The target is a STAS domain-containing protein from Burkholderiales.

Target sequence: MNATPKPARAPEVGDTLLRLPATVQLANASALWREWESKLRAEAAGVSAQAGREVRLNAAELTAFDSSALSLLLSCARLCRQHGLNLEVHSAPPALRDLARLYGLDVLLWPGAVPA

Starting antibody Fv, numbered sequentially along each chain: VH: EVQLVQSGAEVKKPGESLKISCKGSGYTFTDDLFGWVRQMPGKGLEWMGMILIDFSLIYYSEKFKVQVTISADKSISTAYLQWSSLKASDTAMYYCARFDLFVGPSPLYWGQGTLVTVSS VL: DIVMTQTPLSLSVTPGQPASISCRSSQSLLYSGGKNYLHWYLQKPGQSPQLLIYEVSNRFSGVPDRFSGSGSGTDFTLKISRVEAEDVGVYYCMQNLQLPFTFGQGTKVEIK

The binding outcomes here are judged from predicted structures, so both are computed rather than measured.

The first mutant changes heavy phenylalanine 55 to glutamate in CDR-H2 and heavy leucine 101 to glutamine in CDR-H3. Placed in the parent sequence, meaning the best design so far, the pair shifts predicted binding unfavorably. In the parent, heavy Phe55 lies against target Leu74, Ala77, Arg78, Arg81 and Leu108, while heavy Leu101 rests on target Ser67 and hydrogen-bonds through its backbone to Ser67 and Ser68. The mutant cannot be placed reliably on the target. Glutamate might seem suited to the arginines, but much of this patch is nonpolar, and both swaps plausibly give up useful hydrophobic surface.

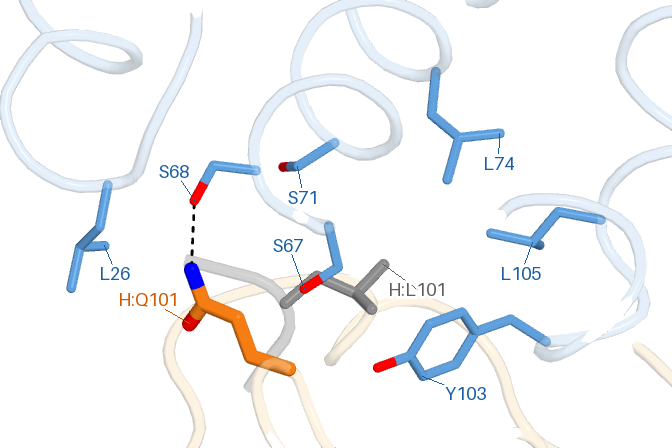
Heavy leucine 101 to glutamine, with the old side chain gray, the new one orange, and target residues including Ser67, Ser68, Leu74 and Tyr103 blue. The close-ups each come from a single predicted structure, whose polar contacts are dashed; some don't hold up in repeat predictions, and the text doesn't count them.

A mutant combining heavy methionine 50 to isoleucine in CDR-H2 with heavy leucine 101 to serine is flagged by the prediction as probably looser than the parent sequence. Heavy Met50 originally touches target Tyr103, and the new contacts are too uncertain to describe. Isoleucine is stiffer and has less reach than methionine, while serine removes most of leucine's hydrocarbon. Either could be responsible.

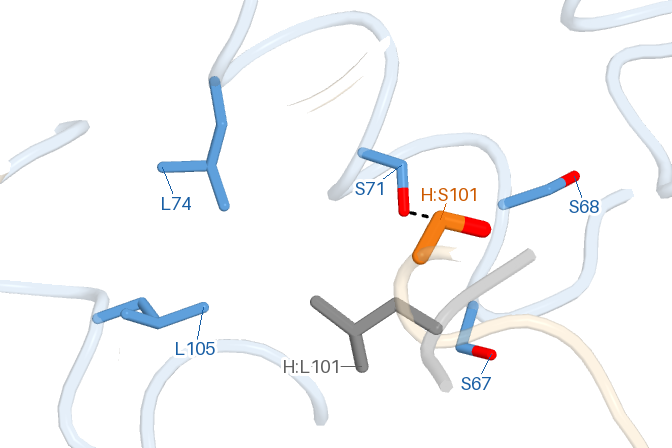
Heavy leucine 101 to serine, with target Ser67, Ser68, Ser71, Leu74 and Leu105.

With light leucine 97 to methionine in CDR-L3, the binder is predicted to be on par with the parent sequence. Both side chains only graze target Leu102, which may explain why exchanging them matters little. Elsewhere, heavy Tyr59 settles against target Gly104 and hydrogen-bonds to its backbone, without evident benefit. The leucine stays.

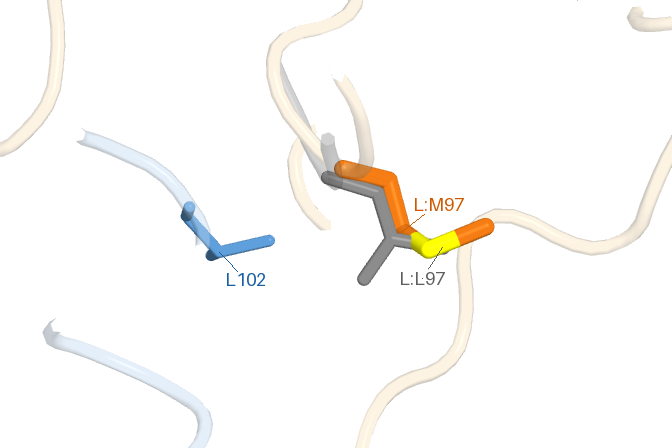
Light leucine 97 to methionine beside target Leu102.

Introducing light tyrosine 31 to arginine in CDR-L1 and light glutamine 98 to lysine in CDR-L3 moves computed binding in an unfavorable direction. In the parent sequence, light Tyr31 leans on target Asp98 and light Gln98 brushes target Leu102. No dependable arrangement emerges for the mutant. Although the aspartate could attract a cation, the nearby leucine offers little to offset the cost of taking charged groups out of water, a possible reason for the loss.

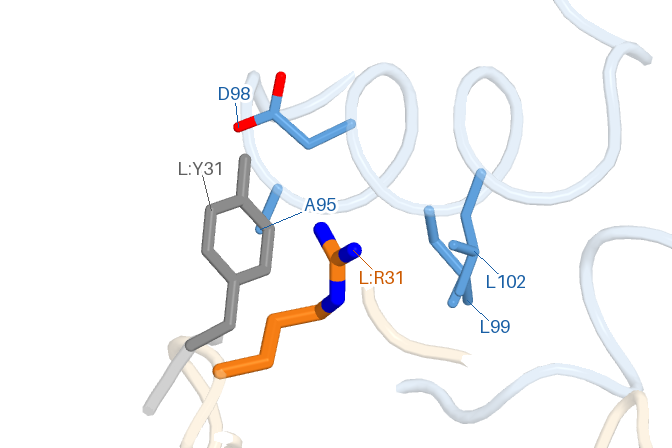
Light tyrosine 31 to arginine, with target Ala95, Asp98, Leu99 and Leu102.

Heavy leucine 33 to valine in CDR-H1, together with heavy leucine 52 to glycine in CDR-H2, is modelled as probably looser than the parent sequence. Heavy Leu33 normally meets target Tyr103, and heavy Leu52 meets target Leu74. The mutant's position is unresolved, but shortening one side chain and deleting the other would be expected to leave these hydrophobic residues less well covered. Glycine may also make the loop more mobile.

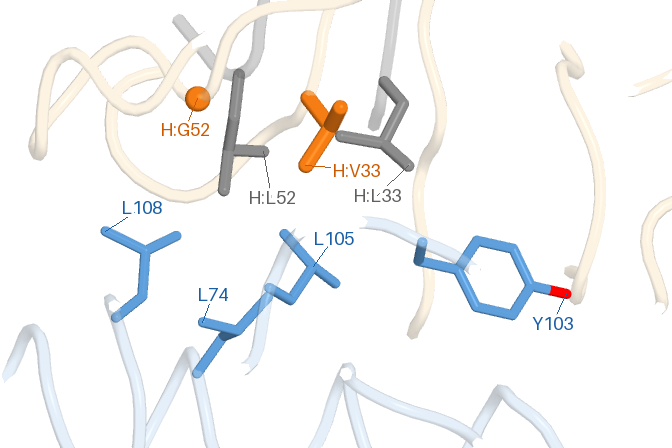
Heavy leucine 52 to glycine and leucine 33 to valine, with target Leu74, Tyr103, Leu105 and Leu108.

Heavy glycine 104 to arginine in CDR-H3 and light tyrosine 37 to phenylalanine in CDR-L1 give what is expected to be a poorer binder than the parent sequence. Beforehand, heavy Gly104 just reaches target Ser67 and light Tyr37 rests on target Leu99; afterward, the contacts are uncertain. Arginine may be too large for the glycine's place, or the tyrosine's hydroxyl may matter.

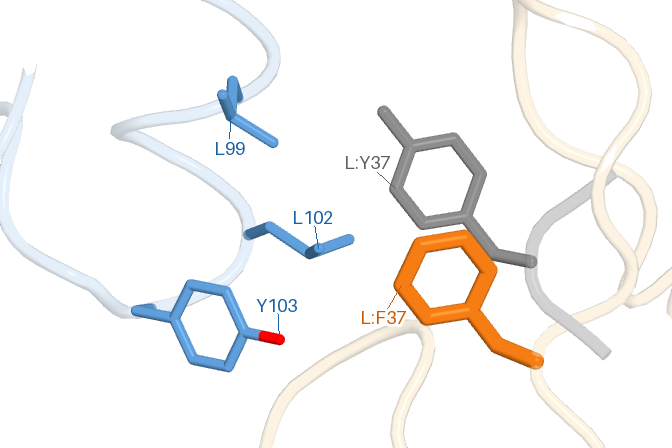
Light tyrosine 37 to phenylalanine, with target Leu99, Leu102 and Tyr103.

Heavy aspartate 54 to arginine in CDR-H2 and heavy leucine 101 to phenylalanine, placed in the parent sequence, shift predicted binding for the worse. Heavy Asp54 lies against target Arg78 and forms a salt bridge with it, so arginine would likely exchange attraction for repulsion. The phenylalanine might also crowd the area around target Ser67. Without a trustworthy model of this complex or separate swaps, the two effects cannot be told apart.

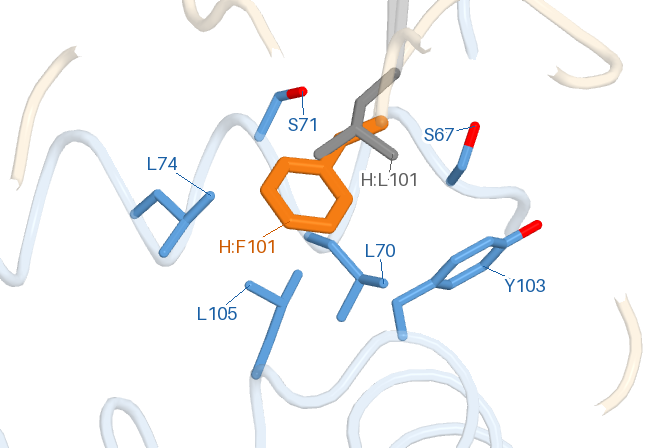
Heavy leucine 101 to phenylalanine, laid onto the parent's pose, with target Ser67, Leu70, Ser71, Leu74, Tyr103 and Leu105.

The mutant carrying heavy phenylalanine 55 to serine and, in CDR-H3, heavy phenylalanine 102 to arginine is computed to be probably looser than the parent sequence. Heavy Phe102 originally covers target Leu26, Ala29, Ser68 and Ser71, none of which offers arginine a countercharge. Serine is probably too small to replace heavy Phe55 across the patch around target Arg78. These remain inferences, since no convincing complex is found.

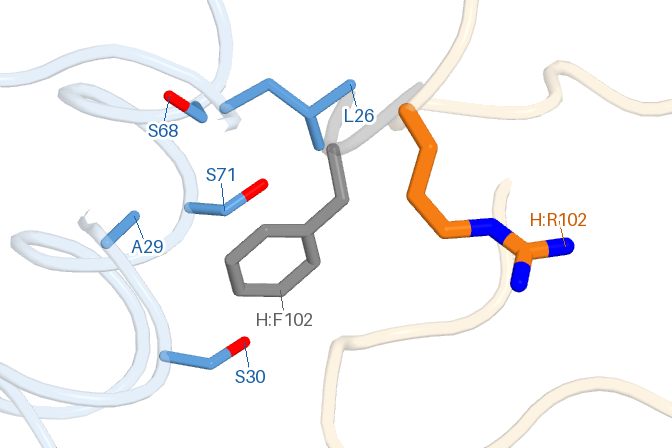
Heavy phenylalanine 102 to arginine, superimposed on the parent's pose, with target Leu26, Ala29, Ser30, Ser68 and Ser71.

With heavy phenylalanine 102 to alanine and light asparagine 96 to histidine in CDR-L3, the antibody is predicted to be a better binder than the parent sequence. Of the ring's four partners, heavy Ala102 keeps only target Ser68. Light Asn96 hydrogen-bonds to target Tyr103, and the histidine does so through its backbone. Heavy Val103 now takes over target Leu26 and the backbone of heavy Gly104 bonds to target Ser67, while heavy Leu33 and Met50 leave target Tyr103 and heavy Leu101 stops resting on target Ser67. Removing the ring may let CDR-H3 settle differently, though neither swap can be credited alone. Both are carried forward.

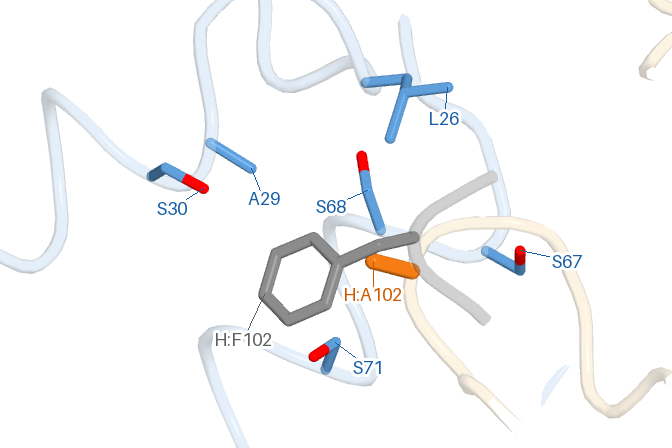
Heavy phenylalanine 102 to alanine, with target Leu26, Ala29, Ser67, Ser68 and Ser71.

Heavy leucine 101 to isoleucine, placed in this new parent sequence, shifts modelled binding favorably. The leucine by now lies among target Leu70, Ser71, Tyr103 and Leu105. Isoleucine trades Tyr103 for target Leu74, keeping the others and the backbone hydrogen bond to target Ser67. The backbone of heavy Thr30 also gains a bond to target Arg78. Branching nearer the backbone apparently suits this largely nonpolar hollow, at no cost in hydrophobic character. The isoleucine is retained.

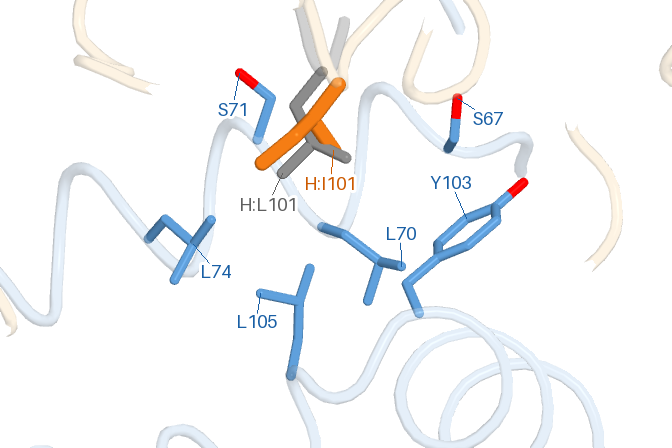
Heavy leucine 101 to isoleucine, with target Ser67, Leu70, Ser71, Leu74, Tyr103 and Leu105.

Light tyrosine 31 to phenylalanine is, by prediction, probably indistinguishable from the parent sequence. The tyrosine at this stage hydrogen-bonds to the backbone of target Ala95 and Leu99 and leans on Leu99 and Leu102. Phenylalanine loses those bonds but keeps both leucines and adds contact with target Asp98. The ring thus seems to matter more than its hydroxyl. The tyrosine remains.

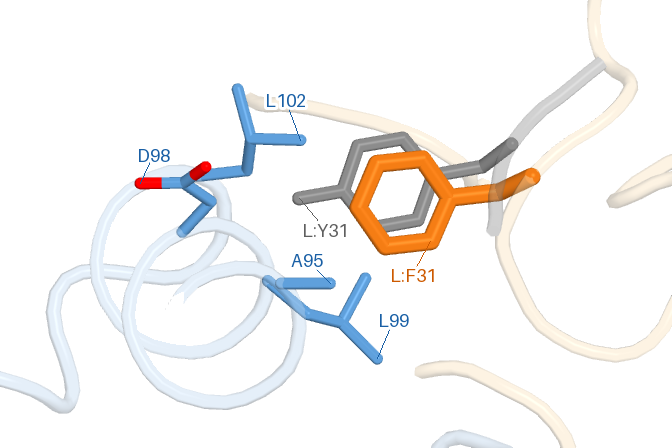
Light tyrosine 31 to phenylalanine, with target Ala95, Asp98, Leu99 and Leu102.

Heavy valine 103 to threonine in CDR-H3 and light phenylalanine 101 to tyrosine in CDR-L3 yield what is expected to be a better binder than the parent sequence. Threonine, shaped much like valine, stays on target Leu26. Light residue 101 exchanges contact with target Tyr103 for a hydrogen bond to the backbone of target Leu102. Heavy Leu33 and Phe99 close onto target Tyr103, and heavy Asp31 reaches target Leu74. In return, heavy Ile101 leaves target Ser71, heavy Pro105 draws back from target Tyr103, and light Tyr31 loses its bond to target Ala95. The new hydrogen bond is a plausible contributor, but the swaps are tested only together, and both join the parent sequence.

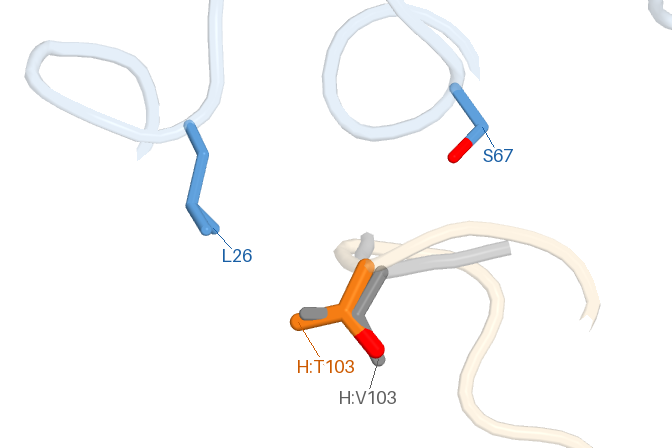
Heavy valine 103 to threonine, with target Leu26 and Ser67.

Putting heavy aspartate 31 to isoleucine in CDR-H1 and heavy aspartate 54 to asparagine into the parent sequence moves computed binding unfavorably. Heavy Asp31 hydrogen-bonds to target Ser71 and touches both Ser71 and Leu74, whereas isoleucine keeps only Leu74. Heavy Asn54 still lies against target Arg78 but, being neutral, forms no salt bridge. The backbone bond from heavy Ala102 to target Ser68 also disappears. Added packing, of heavy Phe55 with target Leu74 and heavy Ile101 with target Ser67, seems not to repay these polar losses.

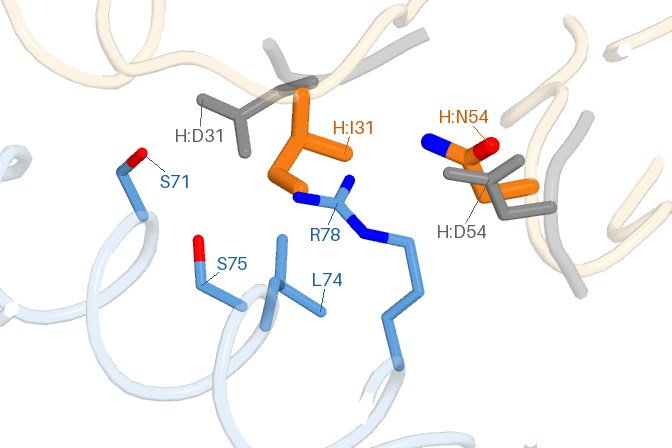
Heavy aspartate 31 to isoleucine and aspartate 54 to asparagine, with target Ser71, Leu74, Ser75 and Arg78.

Light tyrosine 31 to arginine, this time alone, is modelled as probably looser than the parent sequence. The tyrosine rests on target Asp98 and Leu102 and hydrogen-bonds to the backbone of Asp98. Arginine gives up these contacts and lands close to target Arg101. Repulsion between like charges probably adds to the loss of the ring, so one nearby acid is a poor guide to the charge a site accepts.

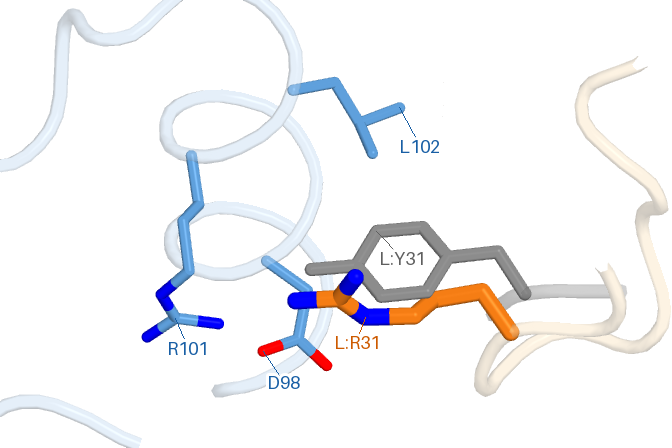
Light tyrosine 31 to arginine, with target Asp98, Arg101 and Leu102.

With heavy leucine 33 to tryptophan, the mutant is predicted to be a poorer binder than the parent sequence. Where leucine lies against target Tyr103, tryptophan hydrogen-bonds to that residue's backbone and extends to target Gly104 and Leu105. Heavy Phe55 gains target Leu74, and light Leu97 gains target Leu102. However, heavy Asp31 parts from target Leu74, heavy Phe99 parts from target Tyr103, and heavy Ala102 loses its backbone bond to target Ser68. The large indole may win its contacts by displacing more useful ones.

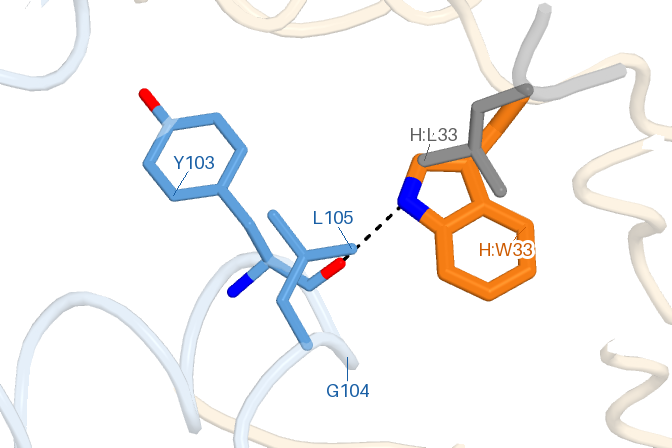
Heavy leucine 33 to tryptophan, with target Tyr103, Gly104 and Leu105.

Heavy proline 105 to isoleucine in CDR-H3, placed in the parent sequence, leaves predicted binding about where it was. Proline only skims target Tyr103, and isoleucine finds no lasting partner, suggesting a peripheral position. Light Tyr31 gains contact with target Leu99 but loses its bond to target Asp98, and heavy Ala102 no longer rests on target Ser68. The proline is kept.

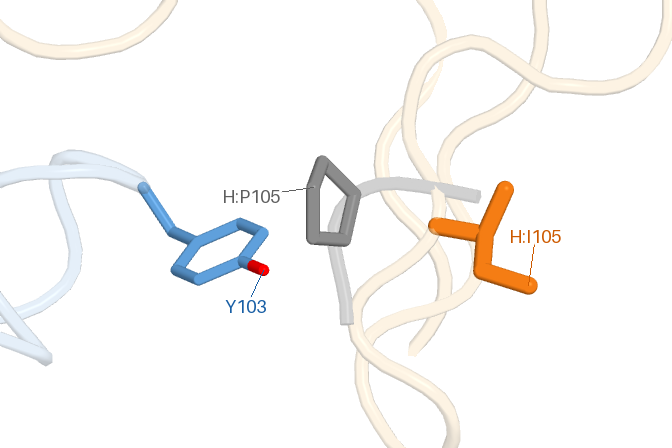
Heavy proline 105 to isoleucine near target Tyr103.

The best design overall combines heavy leucine 101 to isoleucine, heavy phenylalanine 102 to alanine, heavy valine 103 to threonine, light asparagine 96 to histidine and light phenylalanine 101 to tyrosine. It is predicted to bind far better than the starting antibody, with moderate confidence in the modelled interface.

Final sequence: VH: EVQLVQSGAEVKKPGESLKISCKGSGYTFTDDLFGWVRQMPGKGLEWMGMILIDFSLIYYSEKFKVQVTISADKSISTAYLQWSSLKASDTAMYYCARFDIATGPSPLYWGQGTLVTVSS VL: DIVMTQTPLSLSVTPGQPASISCRSSQSLLYSGGKNYLHWYLQKPGQSPQLLIYEVSNRFSGVPDRFSGSGSGTDFTLKISRVEAEDVGVYYCMQHLQLPYTFGQGTKVEIK

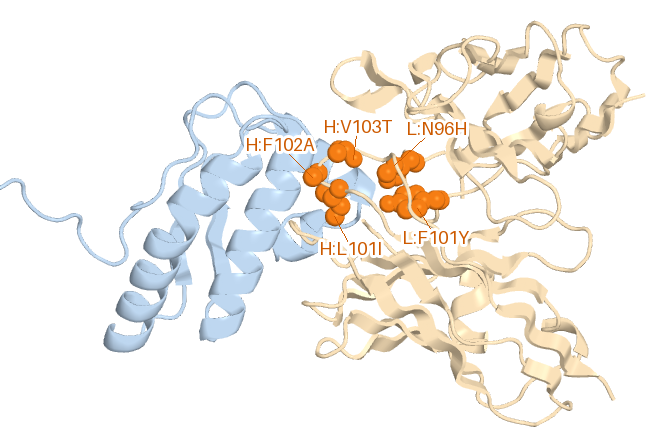
The whole final complex, with the target pale blue, the binder pale orange, and side chains that differ from the start as orange spheres.

Against this target, the predictions favor a CDR-H3 whose backbone hydrogen-bonds to target Ser67 and Ser68. Its preferred residues are modest in size: isoleucine at heavy 101, alanine at heavy 102, threonine at heavy 103 against target Leu26, and glycine at heavy 104. Target Tyr103 is best surrounded by aliphatic and aromatic groups, here heavy Leu33, Phe99 and Ile101 and light His96, while light His96 and Tyr101 supply hydrogen bonds to the backbone of target Leu102. Of the retained swaps, only the isoleucine shows its predicted benefit in isolation.

Around this center, the models favor aspartates at heavy 31 and 54, facing target Ser71 and Arg78 respectively, phenylalanine at heavy 55 across target Ala77, Arg78, Arg81 and Leu108, and an aromatic ring at light 31 against target Asp98 and Leu102. Light 97 and heavy 105 appear tolerant of the swaps tried. The predictions disfavor tryptophan at heavy 33 and a positive charge at light 31, near target Arg101. On the weaker evidence of paired swaps, they also discourage arginine at heavy 54, 102 or 104, polar side chains at heavy 55 or 101, and trimming the leucines at heavy 33 and 52.